Designing a minibinder against a PPOX class F420-dependent oxidoreductase

How can a small helical protein cover a surface where oily side chains lie among charged and polar groups? This site on the PPOX class F420-dependent oxidoreductase from Dactylosporangium mixes phenylalanine, valine and leucine with arginine, lysine and serine. Burying the oily groups is favorable, but any polar group cut off from water needs a new partner. All structures and outcomes here are computed predictions, untested by experiment.

Target sequence: MSTLDILGRRKQVSLTTFRKDGRPVATPVWHAIDGGQVLIVTEPGSGKVKRLRNSGRVVLAPCDIRGRVPAGAPTFEGTARLVEDPEGVARVRAAIARRYVSARFGYFVNRLLRRTNDSIGIVVTL

Starting binder, 88 residues: PSIEQVIKQGMYNEEGLEIAKDSVIKKADERLAEAEAAGEKGKDRKKELEDIREWTLTSYTIAVAEDDELEIYYLIQNMYDVYKYLNQ

The binder lays helices 3 and 4 against a helical stretch of the target that includes F105, F108 and L112, and also reaches target loop residues such as K11 and W30. Each variant is made from, and compared with, the best binder so far, called the template. Mutations are always in the binder.

1. Is the E71L variant expected to lose affinity for the target? Prediction: Yes, a great deal is lost. In the template, E71 on helix 4 lies against target Y100 and S102, and forms hydrogen bonds with the backbone of target V101 and S102 and with the S102 side chain. A leucine side chain cannot make these bonds, which may explain why the variant has no reliably modelled position on the target.

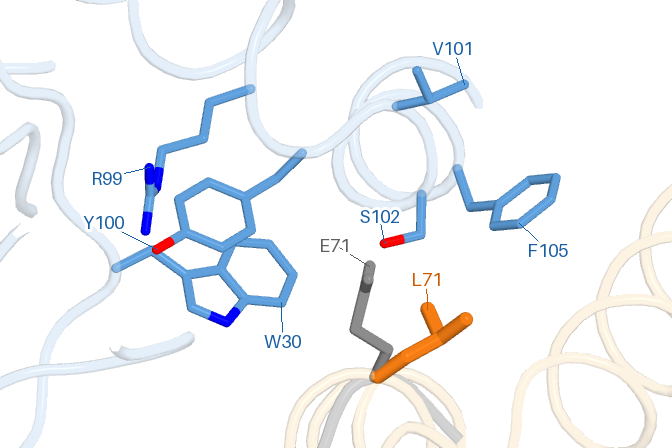
E71L beside target Y100, V101 and S102, with the old side chain in gray, the new one in orange and target residues in blue. Only one of the repeated predictions is pictured each time, with dashes for its possible hydrogen bonds; some don't hold up in repeat predictions, and the text doesn't count them.

2. Could E71Q weaken the interaction with the target? Prediction: Yes, it likely weakens it severely. Glutamine keeps the shape of glutamate and can form hydrogen bonds, yet the binder's placement again becomes uncertain. This suggests that the site at target V101 and S102 favors a charged carboxylate, with two accepting oxygens, over a neutral amide.

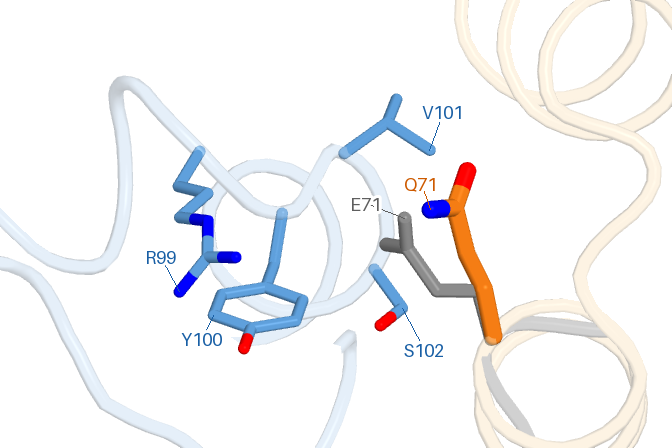
E71Q, laid onto the template's pose, beside target R99, Y100, V101 and S102.

3. With E71Y, does the modelled binder become less sticky toward the target? Prediction: Yes, far less sticky. No trustworthy arrangement of the complex emerges, so the new contacts are unknown. A bulky ring with one hydroxyl is probably a poor substitute for glutamate's hydrogen bonds to target V101 and S102. The starting design remains the template.

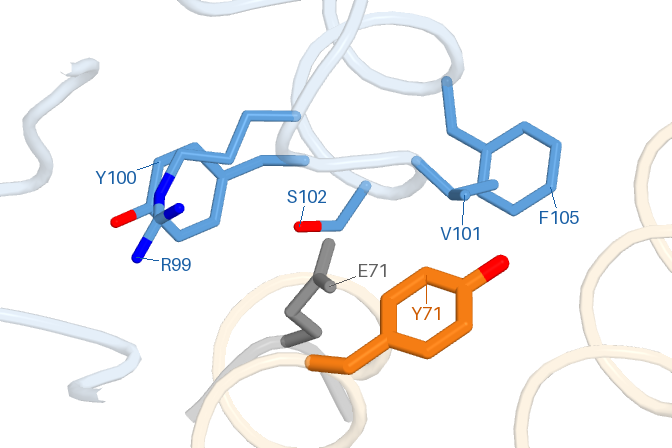
E71Y near target Y100, V101, S102 and F105.

4. How does the T58E variant stack up against the template on computed binding? Prediction: Ahead of it. Neither threonine nor glutamate at this helix 3 position keeps a lasting contact with the target, so the contacts do not explain the gain. Glutamate generally suits a helix better, and its charge may complement this arginine-rich site. T58E is carried forward.

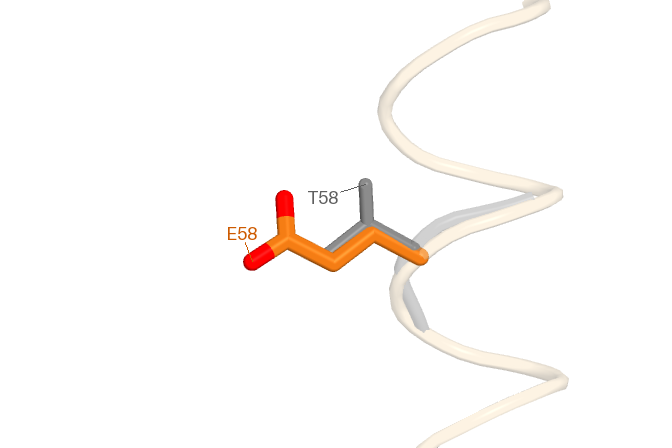
T58E, with no target residue close enough to be drawn.

5. Does D68S leave the predicted affinity intact? Prediction: Yes, it is essentially intact. Binder D68, in the loop between helices 3 and 4, rests against target K11, which serine only grazes. Binder E71 meanwhile picks up contact with target V101. The aspartate seems dispensable here, but with no gain the template keeps it.

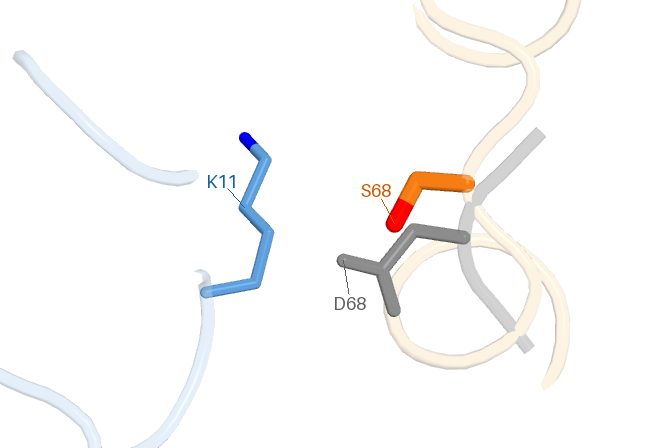
D68S beside target K11.

6. What is W55M likely to do to binding? Prediction: Likely enhance it. Methionine on helix 3 meets the same target residues as tryptophan, R104, F105 and F108, and binder E58 now forms a salt bridge with target R104. The slimmer, flexible side chain may preserve the hydrophobic contact while letting the arginine approach E58. W55M joins the template.

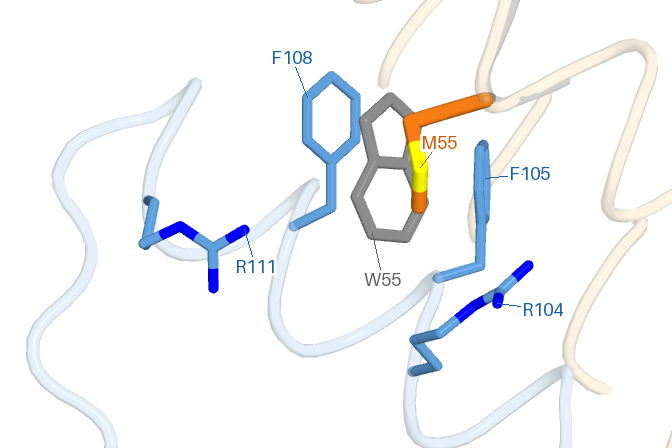
W55M among target R104, F105, F108 and R111.

7. Is the S59Y variant expected to lose affinity for the target? Prediction: Yes, affinity is lost. Serine on helix 3 touches only target F105, whereas tyrosine also reaches V101 and R104. Binder E71 gains contact with target V101, but the salt bridge from binder E58 to target R104 disappears. The ring may crowd this part of the interface despite touching more of it. S59 stays.

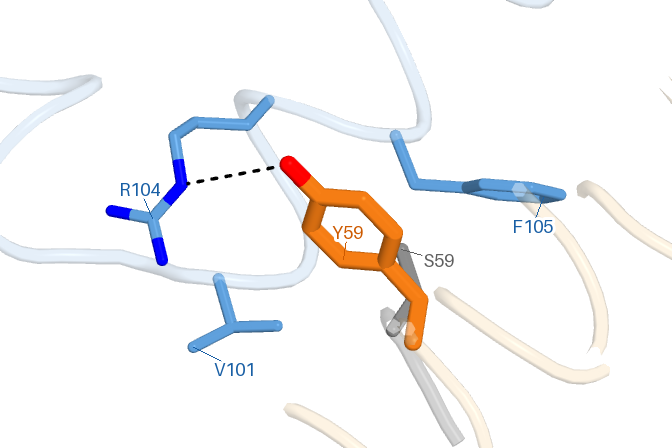
S59Y beside target V101, R104 and F105.

8. Could D81Y weaken the interaction with the target? Prediction: Unlikely; it should stay similar. This helix 4 position trades a salt bridge with target R115 for glancing contacts with target V109, L113 and R115. Elsewhere, binder N78 reaches target V109 and binder L70 leaves target I65. Either the changes offset one another or the salt bridge contributes little. The template keeps D81.

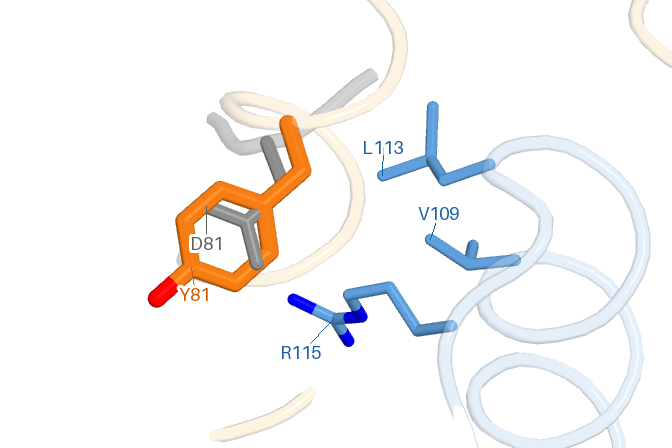
D81Y near target V109, L113 and R115.

9. With L75V, does the modelled binder become less sticky? Prediction: Yes, less sticky. Both side chains reach from helix 4 to target S102 and F105. Binder N78 gains a hydrogen bond to the target S102 backbone and contact with V109, but binder D68 and E71 lose their salt bridges with target K11, and binder V82 parts from target L112. The shorter, branched valine may change how the whole helix sits. L75 stays.

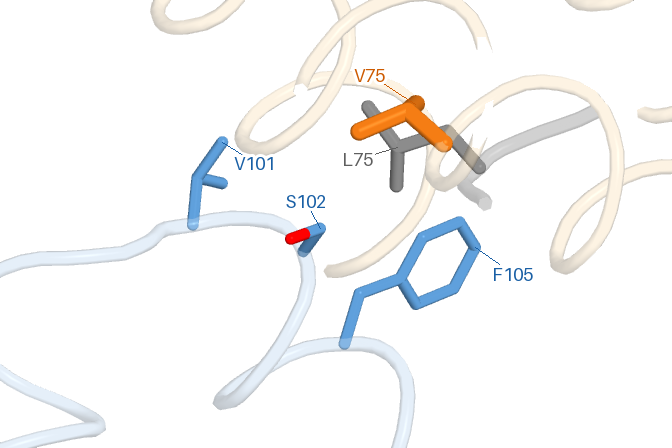
L75V beside target V101, S102 and F105.

10. How does the variant with I52V and N78L compare with the template on computed binding? Prediction: Roughly level. On helix 3, valine keeps isoleucine's contacts with target F108 and L112. On helix 4, leucine extends asparagine's contact with target F105 to G106 and V109, while binder E71 gains target V101. The mutations could each be neutral or could cancel out, and neither is kept.

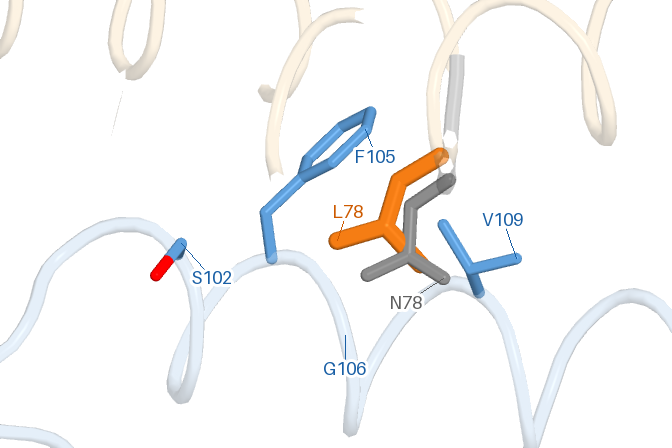
N78L beside target S102, F105, G106 and V109.

11. Does E71V leave the predicted affinity intact? Prediction: No, affinity drops. Valine touches only target S102, giving up glutamate's hydrogen bonds to target V101 and S102, its contact with Y100 and its salt bridge with K11. Binder D68 also loses contact with target K11, though binder N78 gains target V109. As with the earlier replacements, the missing carboxylate is the likely cause. E71 stays.

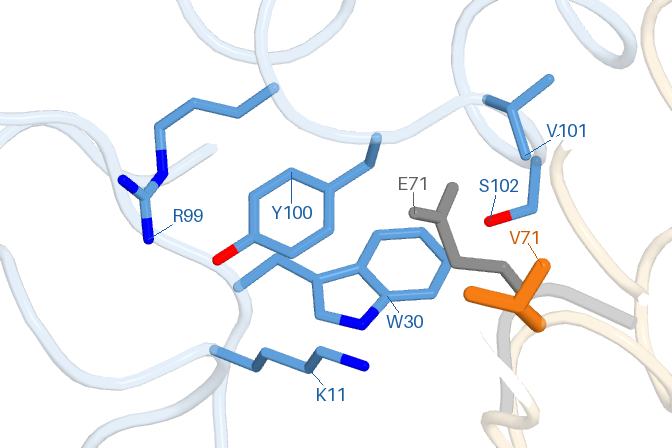
E71V among target K11, W30, Y100, V101 and S102.

12. What are E66R and L75V together likely to do to binding? Prediction: Likely diminish it. Position 66 on helix 3 exchanges a salt bridge with target K11 for hydrogen bonds to the backbone of target R98 and R99. Binder V75 still meets target S102 and F105, and binder N78 gains target V109, but binder E71 loses its bridge to K11. L75V is unfavorable alone, so E66R cannot be blamed, although it fails to rescue the variant. Neither is kept.

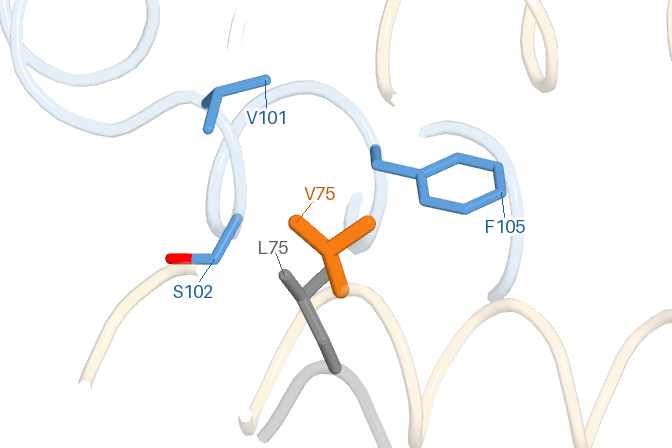
L75V in the double variant, beside target V101, S102 and F105.

13. Is the M55P variant expected to lose affinity for the target? Prediction: Yes, and the loss is large. Methionine nestles against target R104, F105 and F108, whereas the proline variant cannot be placed with any certainty. Proline lacks both methionine's reach and a backbone amide hydrogen, so it probably removes packing and distorts helix 3. M55 stays.

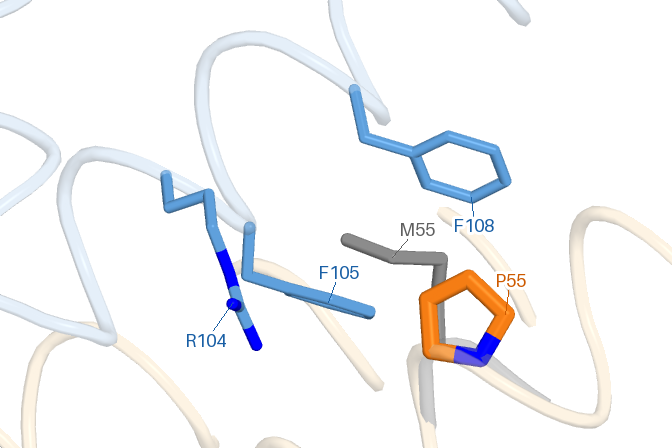
M55P, laid onto the template's pose, beside target R104, F105 and F108.

14. Could M79Y weaken the interaction with the target? Prediction: Unlikely; it should stay much the same. Either side chain on helix 4 leans on target F105. Binder L70 gains target Q12 and binder N78 gains target V109, while the salt bridge from binder E58 to target R104 is lost. There seems to be room for a ring here, and that bridge appears not to be essential. The template keeps M79.

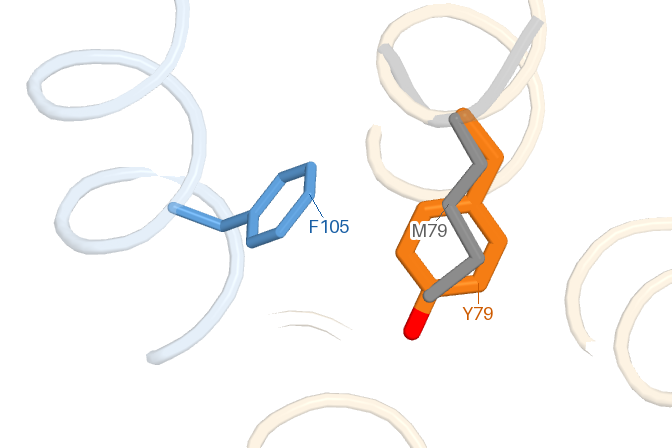
M79Y beside target F105.

15. With I62W, does the modelled binder become less sticky? Prediction: No, it becomes stickier. Isoleucine on helix 3 reaches only target V101, while tryptophan spreads across target R98, R99, Y100, V101 and R104. Binder E71 also gains contact with target W30 and V101. The broad indole ring plausibly suits this patch because it can lie against both hydrophobic groups and long arginine side chains. I62W joins the template.

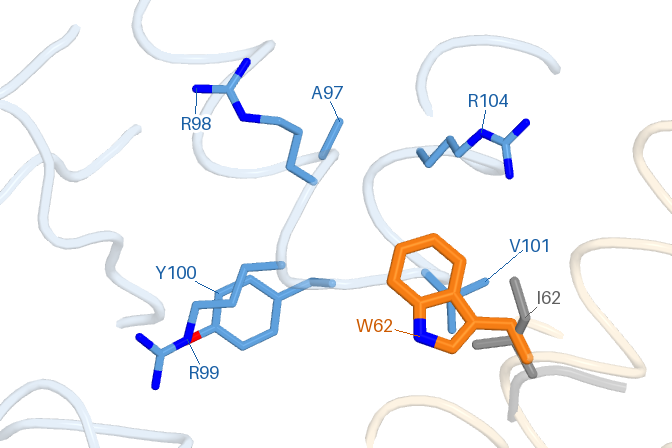
I62W among target R98, R99, Y100, V101 and R104.

16. How does the Q5E variant stack up against the template on computed binding? Prediction: Roughly level. Position 5 is on helix 1, where neither glutamine nor glutamate consistently touches the target. The added charge has no evident target partner, and the mutation is not kept.

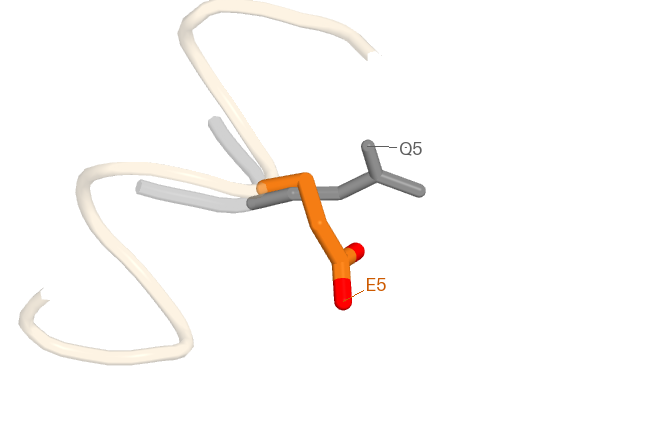
Q5E, with no target residue near enough to appear.

17. Does M55G leave the predicted affinity intact? Prediction: No, affinity drops sharply. Methionine's contacts with target R104, F105 and F108 dwindle to a brush with F105. Binder W62 loses target R99 and Y100, and binder E71 loses target W30, although E71 and binder N78 gain target S102 and V109, respectively. Glycine probably leaves a gap and loosens helix 3. M55 stays.

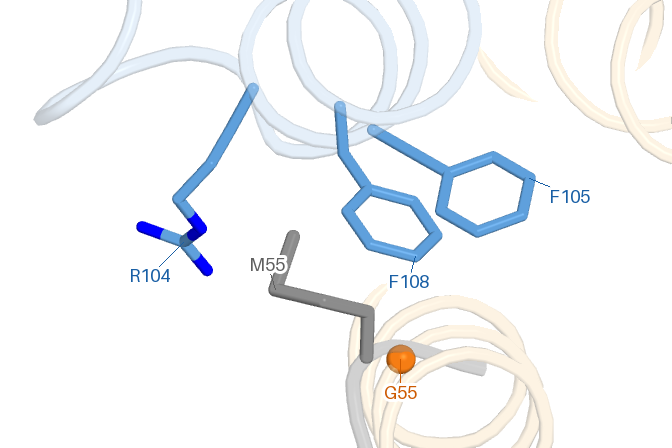
M55G beside target R104, F105 and F108.

18. What is W62F likely to do to binding? Prediction: Likely diminish it. Of the patch that tryptophan covers, phenylalanine retains only target V101, as isoleucine does. Binder M55 also loses target R104, and binder E71 loses its packing against target W30 and V101. Aromatic character alone seems insufficient, and the larger indole is probably needed to span this surface. W62 stays.

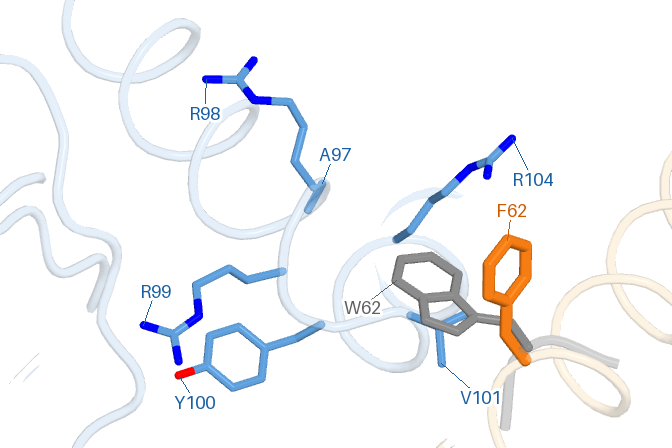
W62F near target R98, R99, Y100, V101 and R104.

19. Is the variant with P1M and N78D expected to lose affinity for the target? Prediction: No, it gains affinity. Position 1, at the binder's amino terminus, makes no sustained target contact before or after. On helix 4, aspartate meets target F105 just as asparagine does, and binder E71 adds packing against target S102. These small changes do not clearly explain the gain, and neither mutation can be credited alone. Both are carried forward.

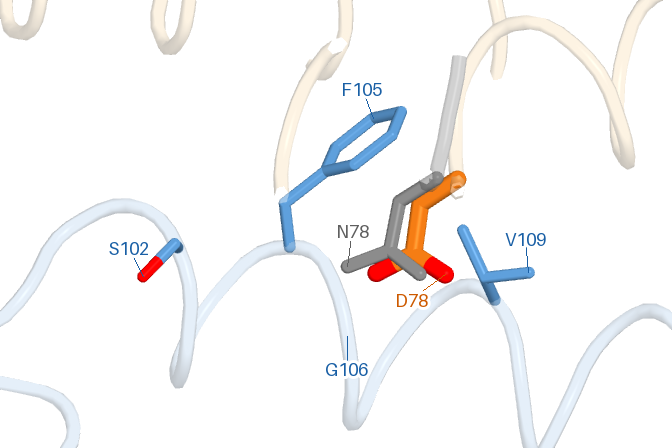
N78D beside target S102, F105, G106 and V109.

The best design overall carries P1M, W55M, T58E, I62W and N78D. It is predicted to bind far better than the starting design, and its interface is modelled with confidence.

Final binder: MSIEQVIKQGMYNEEGLEIAKDSVIKKADERLAEAEAAGEKGKDRKKELEDIREMTLESYTWAVAEDDELEIYYLIQDMYDVYKYLNQ

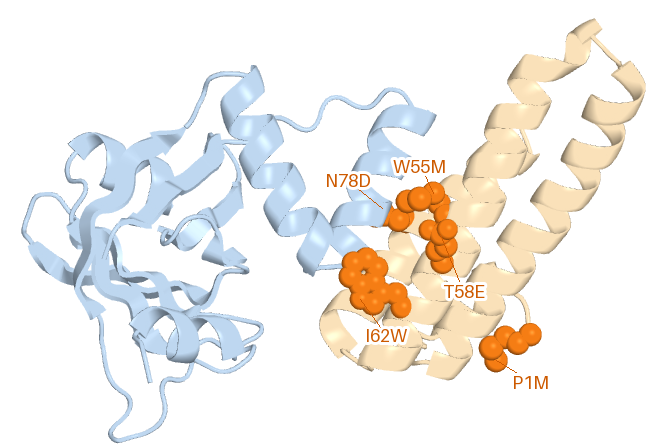
The whole final complex, with the target in pale blue, the binder in pale orange and side chains that differ from the start as orange spheres.

What does this target want from a binder? The predictions favor a polar anchor beside a well-fitted hydrophobic face. The anchor is glutamate at binder position 71, hydrogen bonded to target V101 and S102 and paired with target K11. On helix 3, they favor methionine at 55 against target R104, F105 and F108, and tryptophan at 62 across target R98 to V101 and R104. On helix 4, they favor leucine at 75 against target S102 and F105. Glutamate at 58 also helps, even before it forms a salt bridge, while M1 and D78 are supported only as a pair.

The predictions are indifferent to Q5E, D68S, M79Y, D81Y and the pairing of I52V with N78L. They argue against replacing binder E71, even with glutamine, against proline or glycine at 55, and against a bulky tyrosine in place of the small serine at 59. They also disfavor trimming W62 to phenylalanine or L75 to valine, where the full reach of the side chain appears to matter.